Biochemist: A histidine on a target helix sits among the binder's aromatic rings. It belongs to the cell envelope integrity TolA C-terminal domain-containing protein from Pantoea.

Target sequence: MKKTLTFICLILLAGCQTHTKQTPGKALSFPTALEIKNQCESETPQQVGSRELHVWMCQSVTAIESRFFDADKYQGKTCDIVITQPLGMQPTNVNAEGGDPALCTVALEATEQAINSGTFPMRPATLKDKFILHFAPEGG

Starting binder: MSFLKDYLENLFKKKVKNKKELKEYYSSLEFLYRLFSKSKFYYSIYKEDIEYIEKGLEEVAKKLK

Backbone model:
Amino acid sequence: MKKTLTFICLILLAGCQTHTKQTPGKALSFPTALEIKNQCESETPQQVGSRELHVWMCQSVTAIESRFFDADKYQGKTCDIVITQPLGMQPTNVNAEGGDPALCTVALEATEQAINSGTFPMRPATLKDKFILHFAPEGG
Amino acid sequence: MSFLKDYLENLFKKKVKNKKELKEYYSSLEFLYRLFSKSKFYYSIYKEDIEYIEKGLEEVAKKLK
């Protein structure tokens, strides 16, 4: 009885966690820039200094994270992604400047997809035009 | 240094001069904590940064009382 219940639960969890099975409304349907903006504006308190910067942090994290898969493969690894983004423009340069080569490859891809899809936010004037995103998947 | 680490260091070095700034500082720390630790995102937190945020929240909460 105990072994049978444990065996069934493990099989189901493993099967569900390998991937999302191509559900059109979830795995292959990335959030739009408007959906991200609305979510981040609703989640950001009005009582913060530089609210535009806080919304930008939420938007950038959400846009990139939605395109970053298989994070458990990179537990304990890090990657620094350096972004150059002039005010009022999309980023003009995105480079990995240190970390695990495999993680940096997928982190660059996720970042570039967020940029190319138009979901990466315009930066506020209070952010420097060259900045670093640190990838450190949970599990460290 | 990562963007988040630079931001947190500047936030902790800032001299808070009045209760309004203290509340803004607390709201910012609480927002960062939610964004980077409890939403289970995969890519932006050092363990040390979480400890800095938690310590900052505790100290600001004491000053707000």

Structural biologist: That is target His54. The binder's two helices lie against it and Met57, while a binder loop runs beside target His134. Every structure and binding outcome here is computed, not measured.

Biochemist: The first binder mutant combines p.Ser2Gln, p.Ser27Asp and p.Phe41His.

Structural biologist: The serines only graze the target, and Phe41 rests on target Glu65. The modelled interaction gets weaker, leaving no reliable pose to explain why.

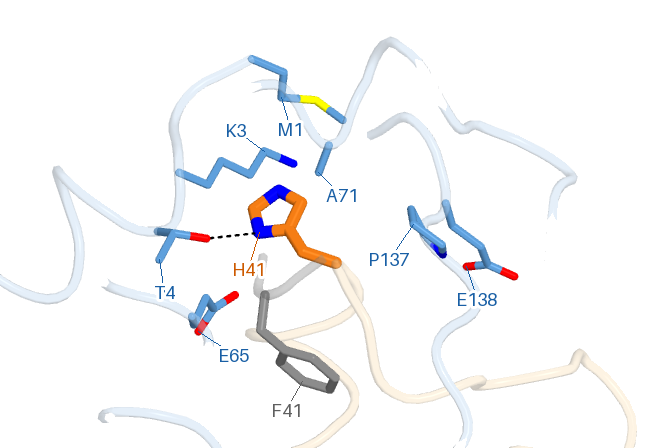
p.Phe41His near target Glu65 and Ala71, with the old side chain gray, the new one orange and target residues blue. The close-ups each come from a single predicted structure, whose polar contacts are dashed; the text follows the consensus of the predictions, so the two can differ.

Biochemist: What about p.Phe3Leu, p.Glu24Trp and p.Ser28Val?

Structural biologist: Phe3 touches target Trp56, Met57, Leu127 and Phe131, Glu24 meets target Val48, and Ser28 hydrogen-bonds to target His54. Predicted binding weakens, and the placement becomes uncertain. Valine cannot make that hydrogen bond, but any of the three could be responsible.

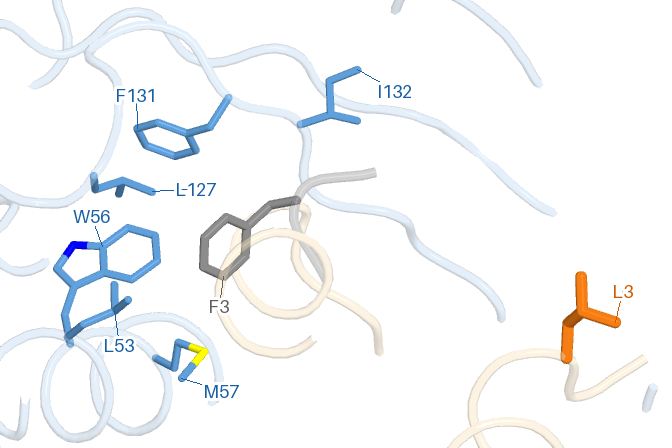
p.Phe3Leu, laid onto the earlier pose, near target Trp56, Met57 and Leu127.

Biochemist: And p.Phe31Tyr alone?

Structural biologist: Phe31 lies against target Thr44, Pro45 and His54. The modelled interaction weakens, with no dependable pose. The added hydroxyl may lack room or a polar partner.

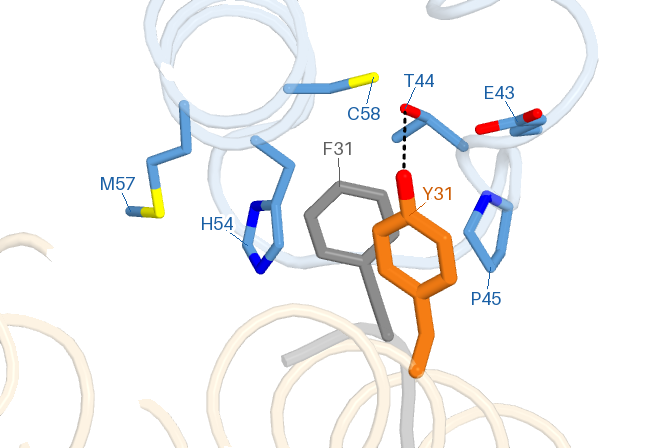
p.Phe31Tyr near target Thr44, Pro45 and His54.

Biochemist: What does p.Tyr43Val do?

Structural biologist: Tyr43 contacts target Val61 and Ile64, and its backbone bonds to target Ala136. The modelled interaction is essentially unchanged. Valine touches target Phe135 instead, so the ring seems dispensable, but the starting design stays the current lead.

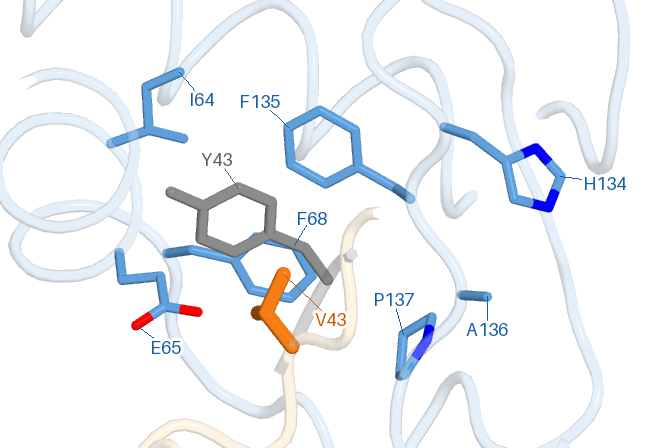
p.Tyr43Val near target Ile64, Phe135 and Ala136.

Biochemist: How about p.Leu4Arg, p.Glu24Arg and p.Leu35Phe?

Structural biologist: Leu4 has no lasting contact, Glu24 meets target Val48, and Leu35 nestles against target Met57, Cys58 and Val61. The prediction is a weaker interaction without a settled pose. A ring might crowd that patch, though the arginines could also matter.

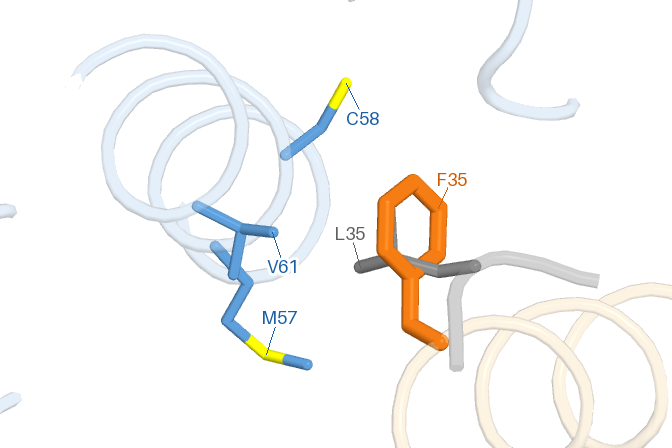
p.Leu35Phe near target Met57, Cys58 and Val61.

Biochemist: What if Phe31 changes through p.Phe31Leu?

Structural biologist: That replaces the ring beside target Pro45 and His54. The modelled interaction gets weaker and the pose unreliable. Together with the tyrosine result, this suggests the spot suits a flat, entirely nonpolar ring.

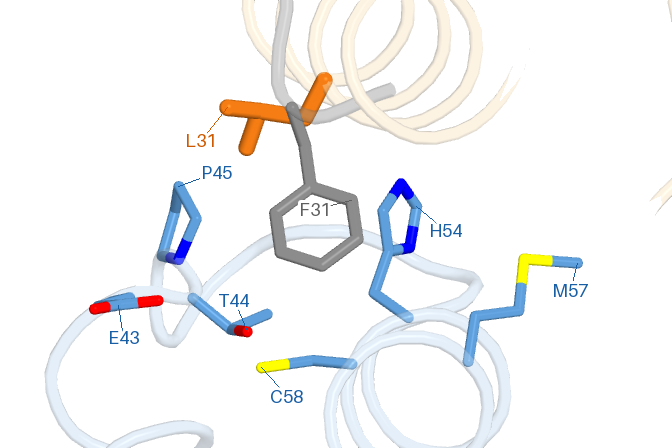
p.Phe31Leu near target Thr44, Pro45 and His54.

Biochemist: Take p.Ser28Arg, p.Leu35Phe and p.Phe41Trp.

Structural biologist: The original residues touch target His54, the Met57 patch and Glu65, respectively. Computed binding gets weaker, and no trustworthy pose emerges. All three side chains grow, so crowding is plausible.

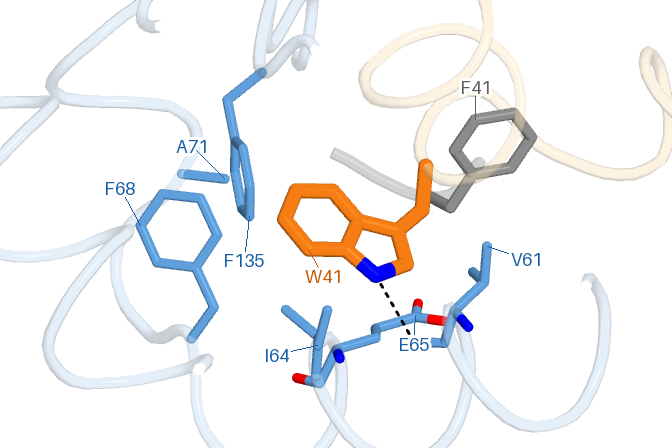
p.Phe41Trp near target Val61, Glu65 and Phe68.

Biochemist: And p.Phe31Leu with p.Phe41Met and p.Tyr42Leu?

Structural biologist: These rings contact target His54, Glu65 and Ala71, respectively. The modelled interaction weakens, with no clear placement. Since p.Phe31Leu does that alone, we learn little about its companions.

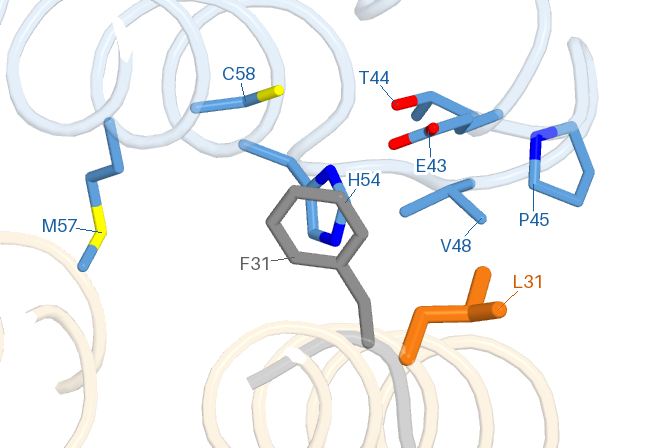
p.Phe31Leu near target Pro45, His54 and Met57.

Biochemist: What of p.Glu24Tyr and p.Leu35Met?

Structural biologist: Glu24 sits by target Val48, and Leu35 on the Met57 patch. A weaker interaction is predicted, again without a credible pose. Flexible methionine may fit less snugly than leucine, but its effect isn't isolated.

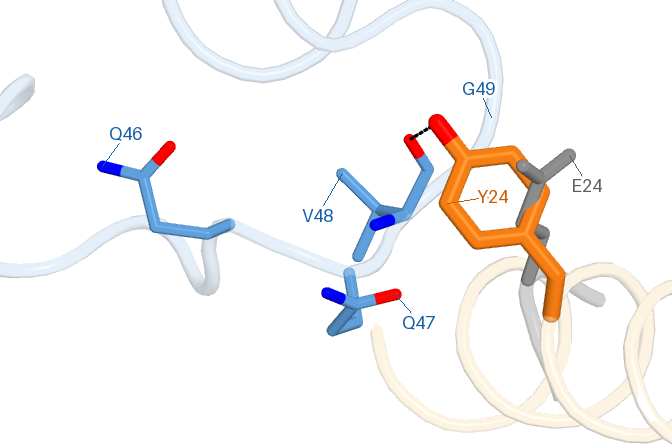
p.Glu24Tyr near target Gln46, Gln47 and Val48.

Biochemist: And p.Tyr42Val by itself?

Structural biologist: Tyr42 leans on target Ala71. The modelled interaction gets much stronger, making this the current lead. Valine contacts target Glu65, Phe68 and Phe135, so a compact side chain probably lets the loop settle closer. Elsewhere, binder Tyr7 trades its hydrogen bond to target His54 for one to the Ser50 backbone.

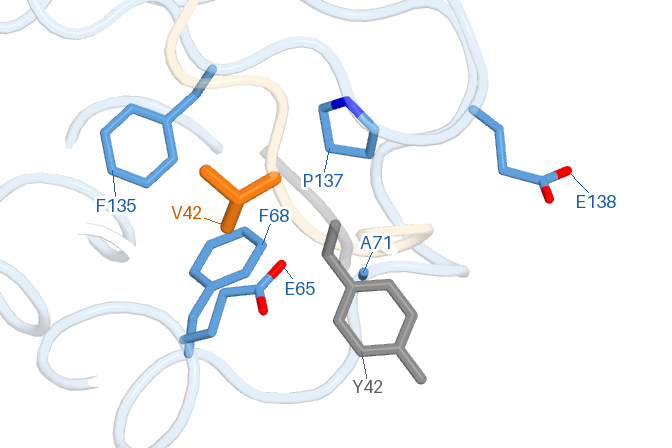
p.Tyr42Val near target Glu65, Phe68, Ala71 and Phe135.

Biochemist: On that lead, what do p.Tyr7Met, p.Phe36Gly and p.Ile45Leu do?

Structural biologist: Besides that bond, Tyr7 touches target Leu53 and His54. Phe36 covers target Met57 and Val61, while Ile45 brushes target His134. The modelled interaction becomes much weaker. The pose shifts, Met7 touches target Leu53 and Met57 without hydrogen bonding, and Gly36 and Leu45 make no stable contact. Losing both rings probably costs considerable packing.

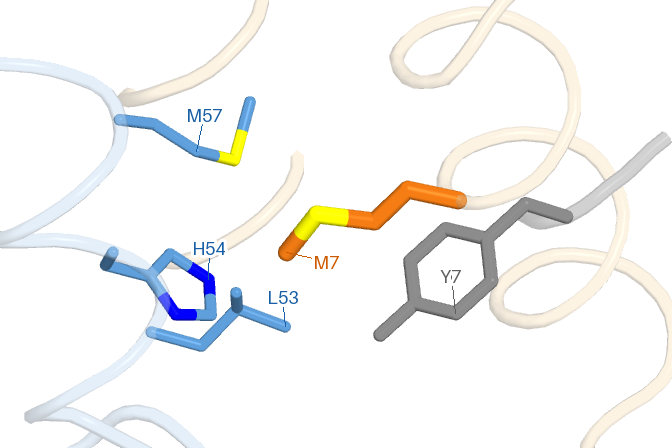
p.Tyr7Met, with the old binder laid onto the new pose, near target Leu53, His54 and Met57.

Biochemist: How do p.Lys40Gly and p.Tyr43Ile fare?

Structural biologist: Their backbones bond to target Glu138 and Phe135, respectively, and Tyr43 touches target Ala136. Predicted binding strengthens, and this becomes the current lead. In a shifted pose, Gly40 still bonds to target Glu138, while Ile43 contacts target Val61, Ile64, Glu65 and Phe135. Isoleucine may fill that largely hydrophobic patch better, though glycine's flexibility could contribute.

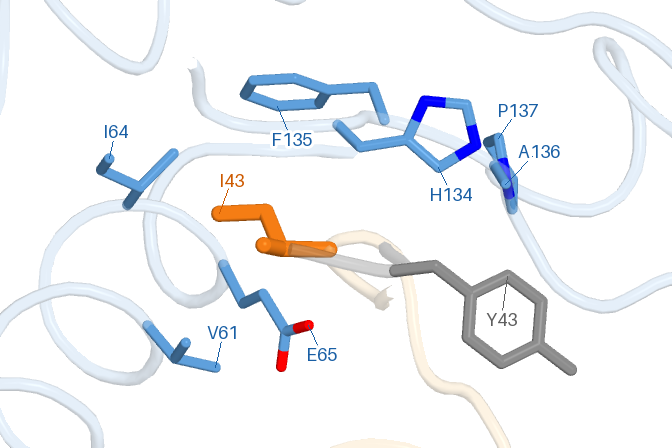
p.Tyr43Ile near target Val61, Ile64, Glu65 and Phe135.

Biochemist: What about p.Ser39Arg, p.Val42Ala and p.Ser44Arg?

Structural biologist: Ser39 skims target Glu138. Val42 touches target Glu65, Phe68 and Phe135, its backbone bonding to Glu65 and Ala136. Ser44 pairs backbones with target His134. The modelled interaction gets stronger, so all three enter the current lead. The backbone bonds at 42 and 44 persist, Ala42 adds target Pro137, Arg44 adds packing on target Ala136, and Arg39 finds no steady partner. Closer loop packing may explain it, but credit can't be divided.

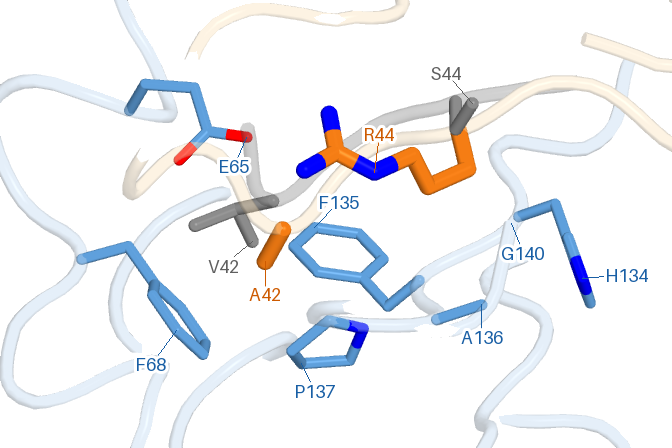
p.Val42Ala and p.Ser44Arg near target Phe68, His134, Ala136 and Pro137.

Biochemist: And p.Tyr7Phe?

Structural biologist: Tyr7 now hydrogen-bonds to both target His54 and the Ser50 backbone. In the model, the interaction gets weaker. Phenylalanine still touches target Leu53 and His54 but makes neither bond, suggesting that the hydroxyl matters.

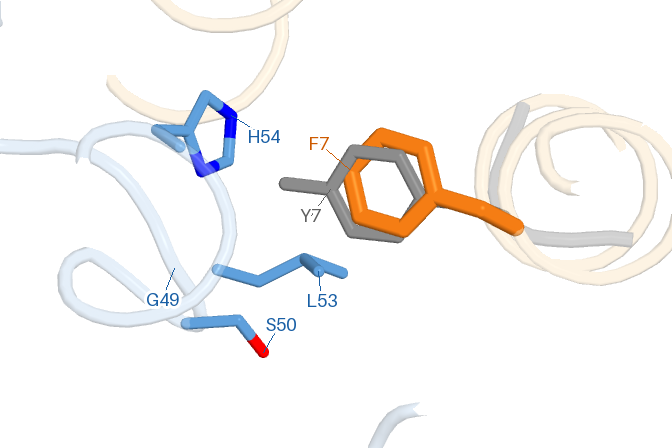
p.Tyr7Phe near target Ser50, Leu53 and His54.

Biochemist: Consider p.Phe3Ile, p.Gly40Met and p.Phe41Arg.

Structural biologist: Phe3 spans target Leu53, Trp56, Met57 and Leu127. Gly40 hardly reaches the target, and Phe41 touches target Val61 and Glu65. The modelled interaction weakens. Ile3 contacts only target Leu127 and Phe131, Met40 takes over Phe41's contacts, and Arg41's backbone bonds to target Glu65. Reduced coverage at position 3 is one possible cause.

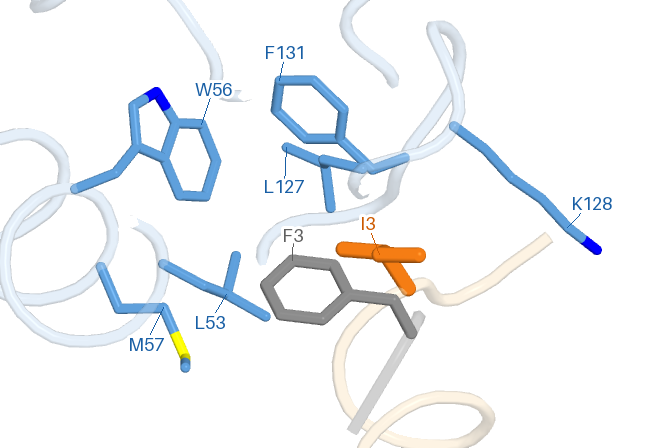
p.Phe3Ile near target Trp56, Met57, Leu127 and Phe131.

Biochemist: And p.Phe3Val, p.Tyr7Phe and p.Ser27Ala?

Structural biologist: Phe3 and Tyr7 hold the contacts just described, and Ser27 touches target Pro45. Weaker binding is predicted. Val3 reaches only target Phe131, Phe7 lacks its hydrogen bonds, and Ala27 grazes target Val48. The missing hydroxyl at position 7 could suffice to explain it.

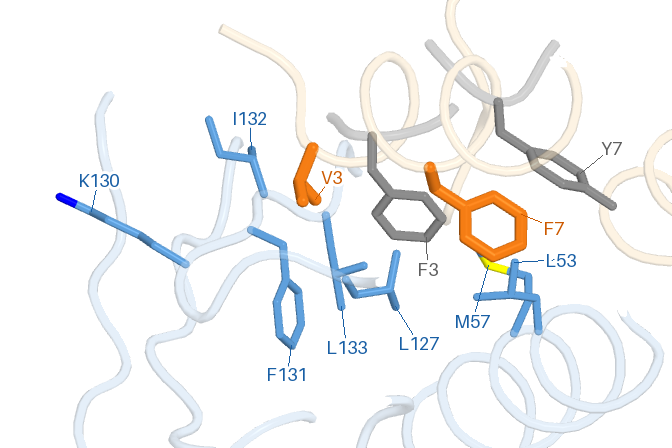
p.Phe3Val and p.Tyr7Phe near target Leu53, Met57 and Phe131.

Biochemist: What happens with p.Met1Gln, p.Asp6Glu and p.Phe41Gly?

Structural biologist: Met1 touches target Trp56, Met57 and Leu133, Asp6 has no regular partner, and Phe41 lies on target Val61 and Glu65. The modelled interaction gets stronger, giving a new current lead. Gln1 and Glu6 make no steady contacts and Gly41 very little, while binder Lys38 gains a salt bridge to target Glu65. Removing the ring may allow that pairing, but the contacts don't fully explain the gain.

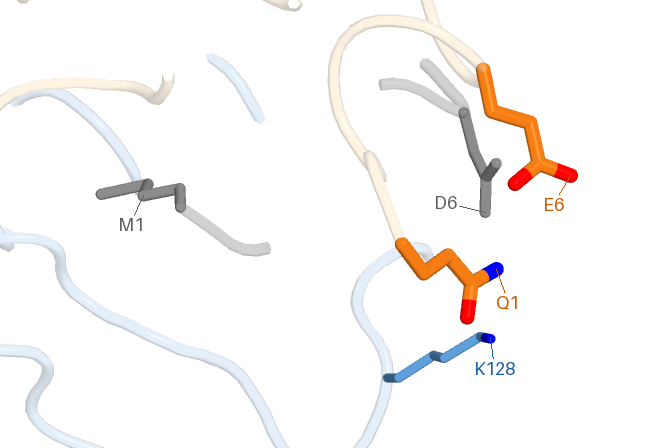
p.Met1Gln and p.Asp6Glu, with the old binder laid onto the new pose, near target Lys128.

Biochemist: Which design is best overall?

Structural biologist: That last mutant, with a confidently modelled interface and far stronger predicted binding than the start. It carries p.Met1Gln, p.Asp6Glu, p.Ser39Arg, p.Lys40Gly, p.Phe41Gly, p.Tyr42Ala, p.Tyr43Ile and p.Ser44Arg.

Final binder: QSFLKEYLENLFKKKVKNKKELKEYYSSLEFLYRLFSKRGGAIRIYKEDIEYIEKGLEEVAKKLK

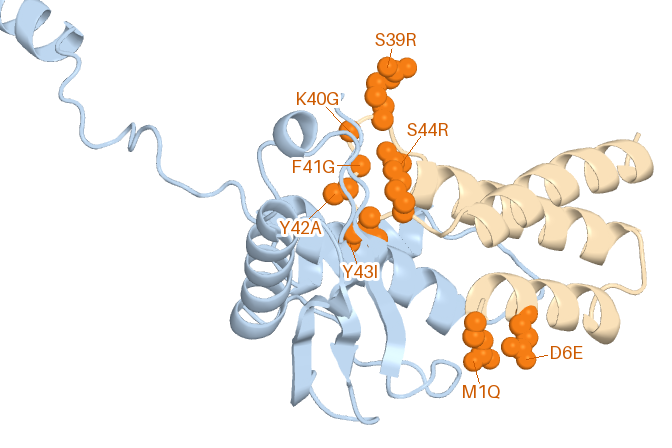
The final complex, with the target pale blue, the binder pale orange and side chains that differ from the start as orange spheres.

Biochemist: So what does this target want?

Structural biologist: On the binder's helices, the predictions favor Phe31's plain ring beside target Pro45 and His54, and Tyr7's hydroxyl reaching target Ser50 and His54. Hydrophobic Phe3, Leu35 and Phe36 also look worth keeping, although they only change in combinations.

In the loop, they favor a small residue at 42 against target Phe68, isoleucine at 43 against target Val61, Ile64 and Phe135, and backbone bonds to target His134 and Ala136. Glycines at 40 and 41 are accommodated, and binder Lys38 and Arg44 form salt bridges with target Glu65 and Glu138. The predictions argue against tyrosine at 42, tyrosine or leucine at 31, and removing Tyr7's hydroxyl.